# Design review: a minibinder against ribosome maturation factor RimM

Target, ribosome maturation factor RimM from Prevotellaceae: MTKKEIRPESTACKRQWNDIDFYKIGKLGKPHGVKGELSLMFDDDIFDRTDADYLVLAVDGLLVPFFFEAYRFKGSQTALVKFCDIDTQEQARELTGCNVFFPRWLAETNSEDVSWVALVGFCIIDAMSNKSVGEILSVDDATLNLLFEVRTVDGKELLIPASEQLITGIDPTLRHVYVRLPEGILDLD

Starting binder: QKYNGIKYYTKYMFEVAAKKYGSESEEEAIEVLKNLPEEEYMEVYKIARELMRSGYEAIPFKKN

Here is the predicted structure of the unmutated complex.
Amino acid sequence: MTKKEIRPESTACKRQWNDIDFYKIGKLGKPHGVKGELSLMFDDDIFDRTDADYLVLAVDGLLVPFFFEAYRFKGSQTALVKFCDIDTQEQARELTGCNVFFPRWLAETNSEDVSWVALVGFCIIDAMSNKSVGEILSVDDATLNLLFEVRTVDGKELLIPASEQLITGIDPTLRHVYVRLPEGILDLD
Amino acid sequence: QKYNGIKYYTKYMFEVAAKKYGSESEEEAIEVLKNLPEEEYMEVYKIARELMRSGYEAIPFKKN
Repeated sequence: MTKKEIRPESTACKRQWNDIDFYKIGKLGKPHGVKGELSLMFDDDIFDRTDADYLVLAVDGLLVPFFFEAYRFKGSQTALVKFCDIDTQEQARELTGCNVFFPRWLAETNSEDVSWVALVGFCIIDAMSNKSVGEILSVDDATLNLLFEVRTVDGKELLIPASEQLITGIDPTLRHVYVRLPEGILDLD
Repeated sequence: QKYNGIKYYTKYMFEVAAKKYGSESEEEAIEVLKNLPEEEYMEVYKIARELMRSGYEAIPFKKN
């Protein structure tokens, strides 16, 4: 009998690795130098905001953790990263182009701030009516006023203001964002 | 050269899949590993990382 066939934990621990909700935060670029550093082009700096010890890379058909030795920012969306066990330019070159992922549960449990990029793909629910508004296509967080670009259920695209004050809840299992929408906003389109 | 398509941790994760779960190919190993409970997947990752760091020679999937 194998360990998993006996363990009651298999019943209580339902989540398989492939059911974990990872979201893409960026992509690895070319090697930097000869000692294993890589450029990282990121859309979400959640790894820094949560003091994460690792990133998850898509390698050989698997999502695999790679632990940091160090990283430093080069710009608002670019960093140089040094992973443990990646010590040469040749090793770094093998990771060039890998998509970089982060687990939503870690973002949700260890960040004081909302990770707006993690909400791409979620459905906005009007908190007052409990009606589905549409799917978040993108988030513009470069300004003082955050905007969701939303595809509505009838196929139109809207810009909906987003703020921590307007968000009343996030359900990562259902992939819903509950938002308190100003009255009539859906009728303006 | 002989490391085509199999990188560091993944080569050793495939080795663990072959020995622990009886996987006979890379494709089979990927399917088995993806479907493991999270805790068990991370255990495989930790074992693979230790094998790599100890200098273990991994040759996943037995030759005939």

All structures and outcomes here were predicted by computation, and none was measured.

## Candidate 1: M52K

The M52K variant's predicted affinity sank far below that of the starting design. In the binder's third helix, M52 had rested against target D85, whereas lysine hardly reached it. A positive charge beside an aspartate can look attractive, but no salt bridge formed, and a new contact between binder K7 and target D60 apparently did not offset the lost packing.

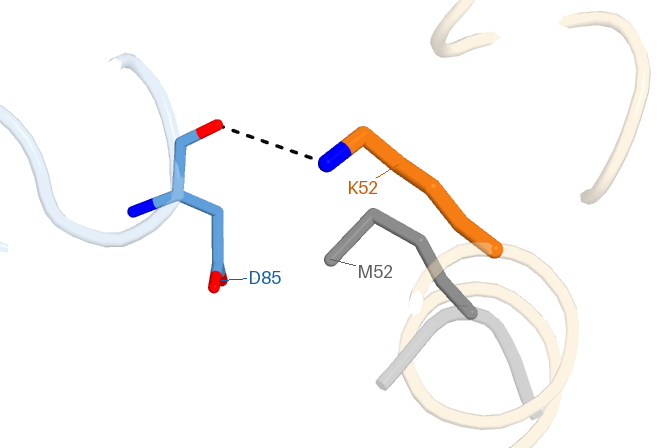
M52K beside target D85, with the old side chain in gray, the new one in orange and the target in blue. Here and below, any dashes link polar atoms that lie close in one sampled model; the text follows the consensus of the predictions, so the two can differ.

## Candidate 2: Y45F

The modelled interface of Y45F was better than that of the starting design. Both rings, in helix 3, lay against target V64, P65 and F67. Removing the hydroxyl cost a hydrogen bond to the P65 backbone, and binder R49 lost its salt bridge to target D85. This nonpolar patch may prefer a ring with no hydroxyl to strip of water. Y45F was carried forward.

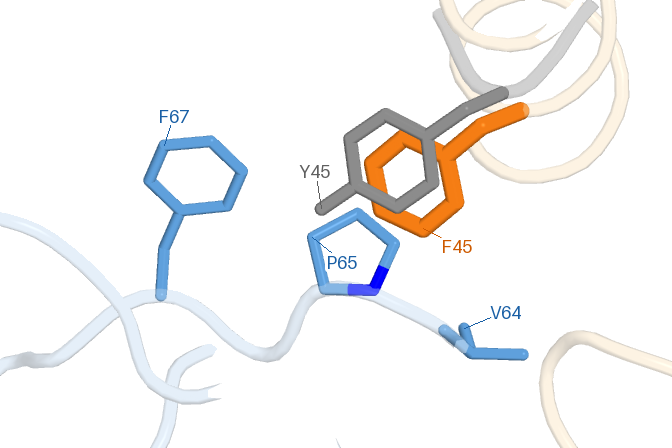
Y45F with target V64, P65 and F67.

## Candidate 3: E38Q

E38Q appeared inconsequential for predicted binding. At this helix 3 position, glutamine kept the backbone hydrogen bond with target R15 and the contact with W17, gave up the R15 salt bridge, and touched target W105 instead of I20. Binder K34, N35 and L36 also lost hydrogen bonds to target N18 or W17. The charge seemed dispensable, but the replacement was not kept.

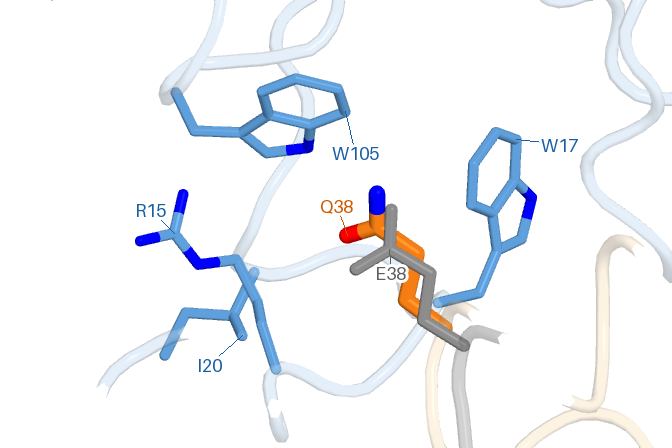
E38Q among target R15, W17, I20 and W105.

## Candidate 4: Y41H

When Y41H was introduced into the running best, predicted binding improved. The helix 3 tyrosine had leaned on target W17 and hydrogen-bonded to the backbone of target L63. Histidine stayed against W17 and hydrogen-bonded to that residue instead, which may explain the gain.

Other contacts shifted too. Binder T10 reached target L62, binder N35 lost its backbone bond to target Q16, and binder E38 exchanged its R15 salt bridge and I20 contact for packing against target R15 and W105. The running best now carried Y41H+Y45F.

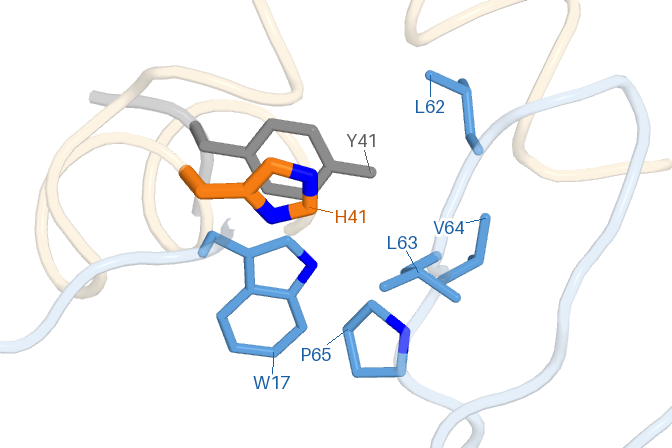
Y41H with target W17, L62, L63, V64 and P65.

## Candidate 5: M52K on Y41H+Y45F

With M52K, this binder was expected to bind far less strongly than the running best. Lysine again only grazed target D85, where methionine had packed. Binder R49 regained its salt bridge to D85, while binder T10 and I30 lost contacts with target L62 and G61, respectively. The same result on two backgrounds suggested that methionine's packing was worth more here than an opposite charge, and M52 stayed.

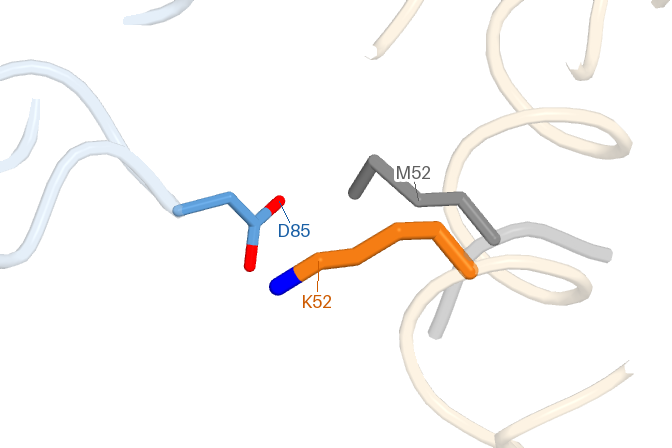
M52K next to target D85.

## Candidate 6: M42P

The computed affinity of the M42P variant fell far below the running best. From helix 3, M42 had spanned target W17, Y54, P65 and F67. The variant could not be placed reliably on the target, so its contacts were unknown. Proline lacks both methionine's reach and the amide hydrogen that a helix uses, so it probably removed packing and disturbed the helix as well.

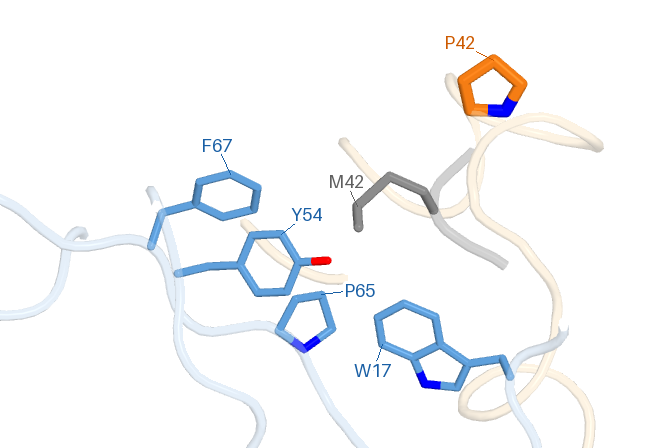
M42P laid onto the earlier design's pose, with target W17, Y54, P65 and F67.

## Candidate 7: N4Q

The predicted interface of N4Q was about equal to that of the running best. N4, in a binder loop, had only brushed target E94, and glutamine found no lasting partner. Lengthening an amide side chain at the edge of the site seemed to matter little, and N4 was retained.

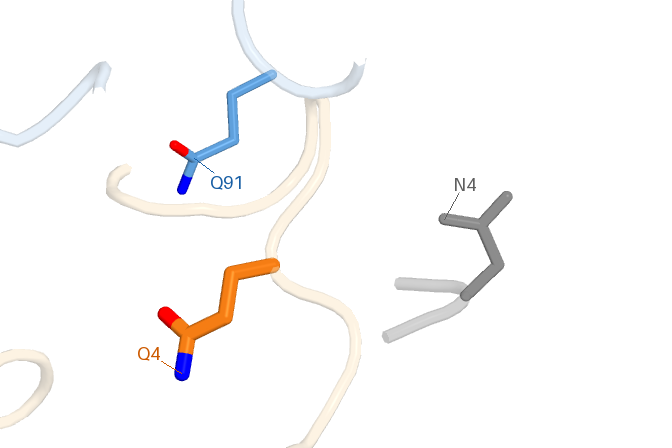
N4Q near target Q91, with the old binder laid onto the new pose.

## Candidate 8: L33I

L33I appeared detrimental to predicted binding. Both side chains, in helix 2, touched target L62, and binder H41 even gained a hydrogen bond to the target L63 backbone, so the contacts did not explain the decline. Isoleucine branches closer to the backbone and may have suited the helix less well. L33 remained.

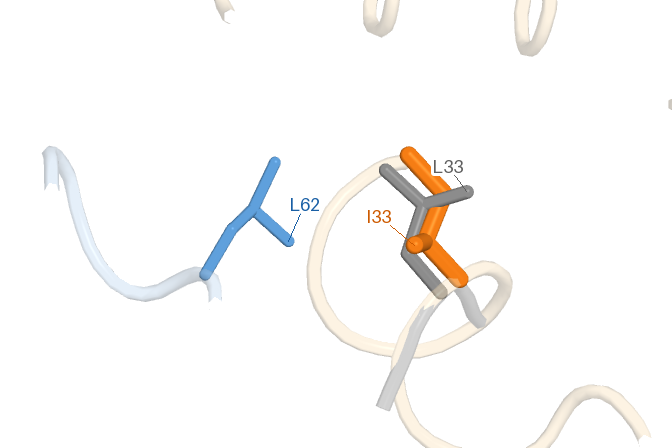
L33I beside target L62.

## Candidate 9: R53E

When R53E was introduced into the running best, predicted binding declined sharply. The helix 3 arginine had formed a salt bridge with target D85, and with glutamate no dependable binding arrangement emerged. Reversing the charge probably turned an attraction into a repulsion, and the candidate was dropped.

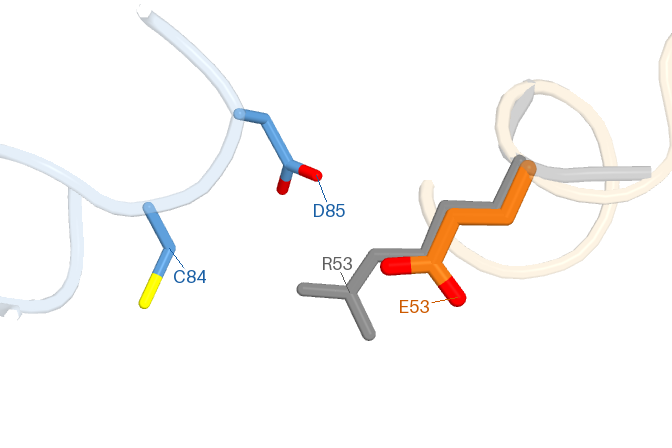
R53E laid onto the earlier design's pose, with target C84 and D85.

## Candidate 10: H41F

Edited by H41F, the binder was expected to hold the target less strongly. Phenylalanine still lay against target W17 but could not hydrogen-bond to it. Binder T10, F14 and I30 also lost touch with target L62, although gains elsewhere included the salt bridge from binder E38 to target R15. Histidine had now outperformed both larger rings, suggesting that its compact size or its bond to W17 mattered, and it was kept.

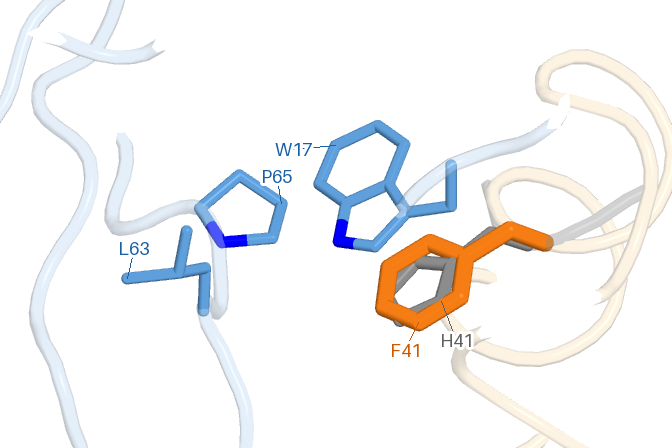
H41F with target W17, L63 and P65.

## Candidate 11: F45L

The F45L variant's predicted affinity dropped far below the running best. Phenylalanine had covered target V64, P65 and F67, but leucine reached only P65, and the return of binder R49's salt bridge to target D85 did not rescue it. Taken with Y45F, this suggested that the patch needed the breadth of a ring as well as nonpolar character.

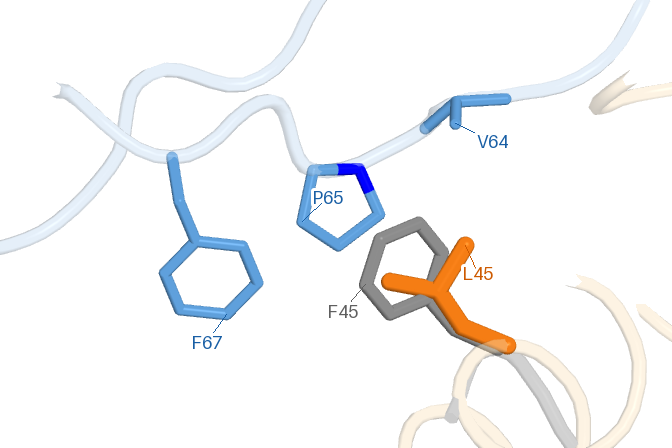
F45L with target V64, P65 and F67.

## Candidate 12: Y9S

The modelled interface of Y9S was far worse than that of the running best. In helix 1, Y9 had nestled against target V64, F66 and D85, while hydrogen-bonding to D85 and the backbone of target C84. Serine merely skimmed F66, and binder M13 lost its contact with V64. Serine kept a hydroxyl but was presumably too short to deliver it to the same partners or fill the ring's space.

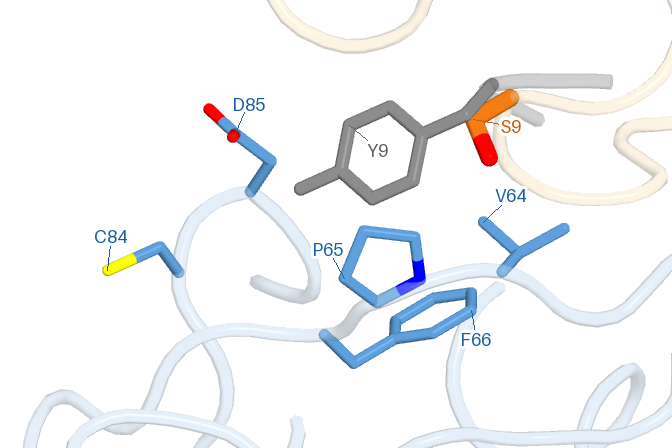
Y9S among target V64, P65, F66, C84 and D85.

## Candidate 13: E38L

E38L appeared highly detrimental to predicted binding. Leucine preserved the backbone hydrogen bond with target R15 and the contacts with W17 and W105, but no longer packed against R15. Binder H41 lost its hydrogen bond to W17, and binder M42 lost contact with target Y54. Since glutamine had been tolerated on the earlier background, the position probably preferred a polar side chain, charged or not. E38 stayed.

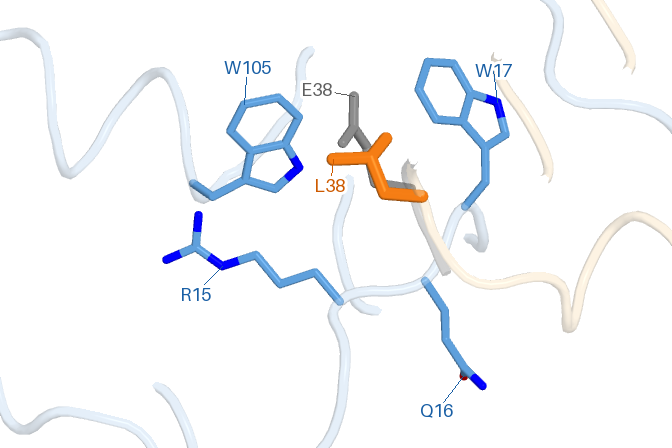
E38L among target R15, Q16, W17 and W105.

## Candidate 14: L36Y

When L36Y was introduced into the running best, computed binding fell steeply. This binder loop residue made the same backbone-to-backbone hydrogen bond with target W17 before and after, so the contacts offered no explanation. The bulkier ring may have disturbed the binder's own packing between helices 2 and 3. The replacement was discarded.

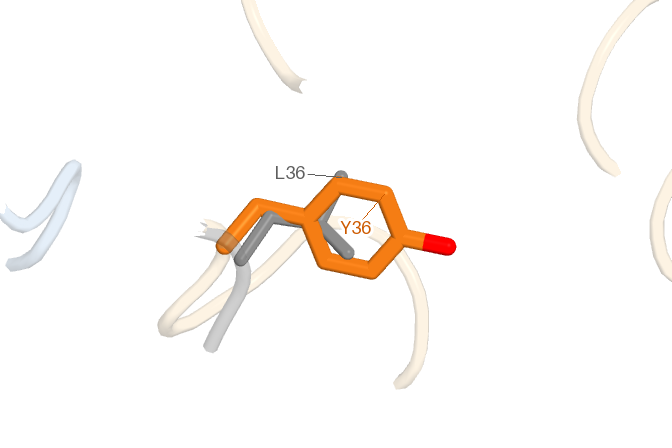
L36Y, with no target residue close enough to be drawn.

## Candidate 15: M42I

With M42I, the binder was predicted to bind far less strongly than the running best. Isoleucine kept the contact with target W17 but lost those with Y54, P65 and F67. Binder E38 also stopped packing against target R15, while binder N35 regained its backbone bond to target Q16. As with proline, a shorter side chain seemed unable to stand in for methionine's long, flexible one.

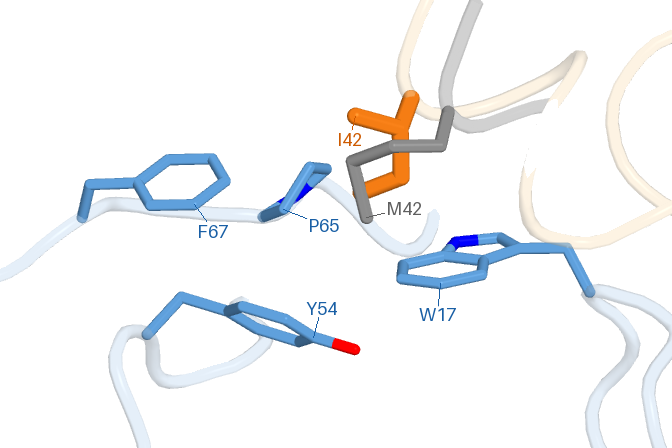
M42I with target W17, Y54, P65 and F67.

## The final design: Y41H+Y45F

The best design overall carried Y41H+Y45F. Its predicted binding was far better than that of the start, and its interface was modelled with confidence.

Final sequence: QKYNGIKYYTKYMFEVAAKKYGSESEEEAIEVLKNLPEEEHMEVFKIARELMRSGYEAIPFKKN

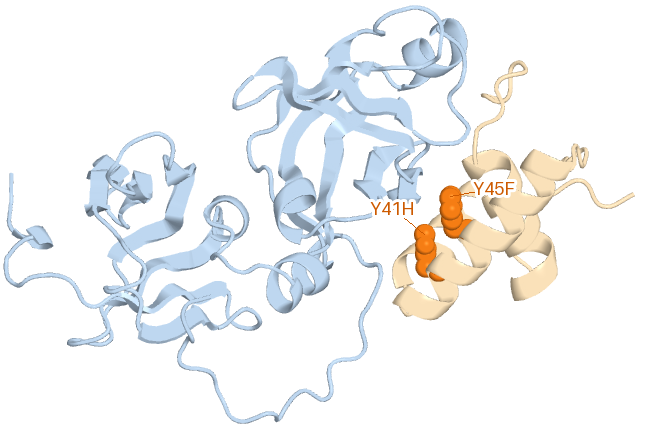
The whole final complex, with the target in pale blue, the binder in pale orange and the side chains changed by Y41H+Y45F as orange spheres.

## What this target wants from a binder

The predictions favored broad nonpolar coverage of the target strand from L62 to F67, together with a grip on target W17. On the binder's third helix, that meant phenylalanine at 45, a long, flexible methionine at 42, and histidine at 41, which both packed against W17 and hydrogen-bonded to it. Binder T10, M13, F14, I30 and L33 gathered around target L62. Of these only position 33 was varied, and leucine was preferred to isoleucine.

Around target D85, the predictions favored the binder's tyrosine at 9 for packing and hydrogen bonds, methionine at 52 for packing, and arginine at 53 for a salt bridge. Along the target's R15 to W17 stretch, binder positions 36 and 38 supplied backbone hydrogen bonds, with leucine preferred at 36 and a polar side chain at 38. The salt bridges from binder E38 and R49 appeared expendable, since each vanished in a candidate that improved.

The replacements to avoid, on these predictions, were shorter side chains at binder positions 9, 42 and 45, including proline at 42, along with larger rings at 41, lysine at 52, glutamate at 53, leucine at 38 and tyrosine at 36.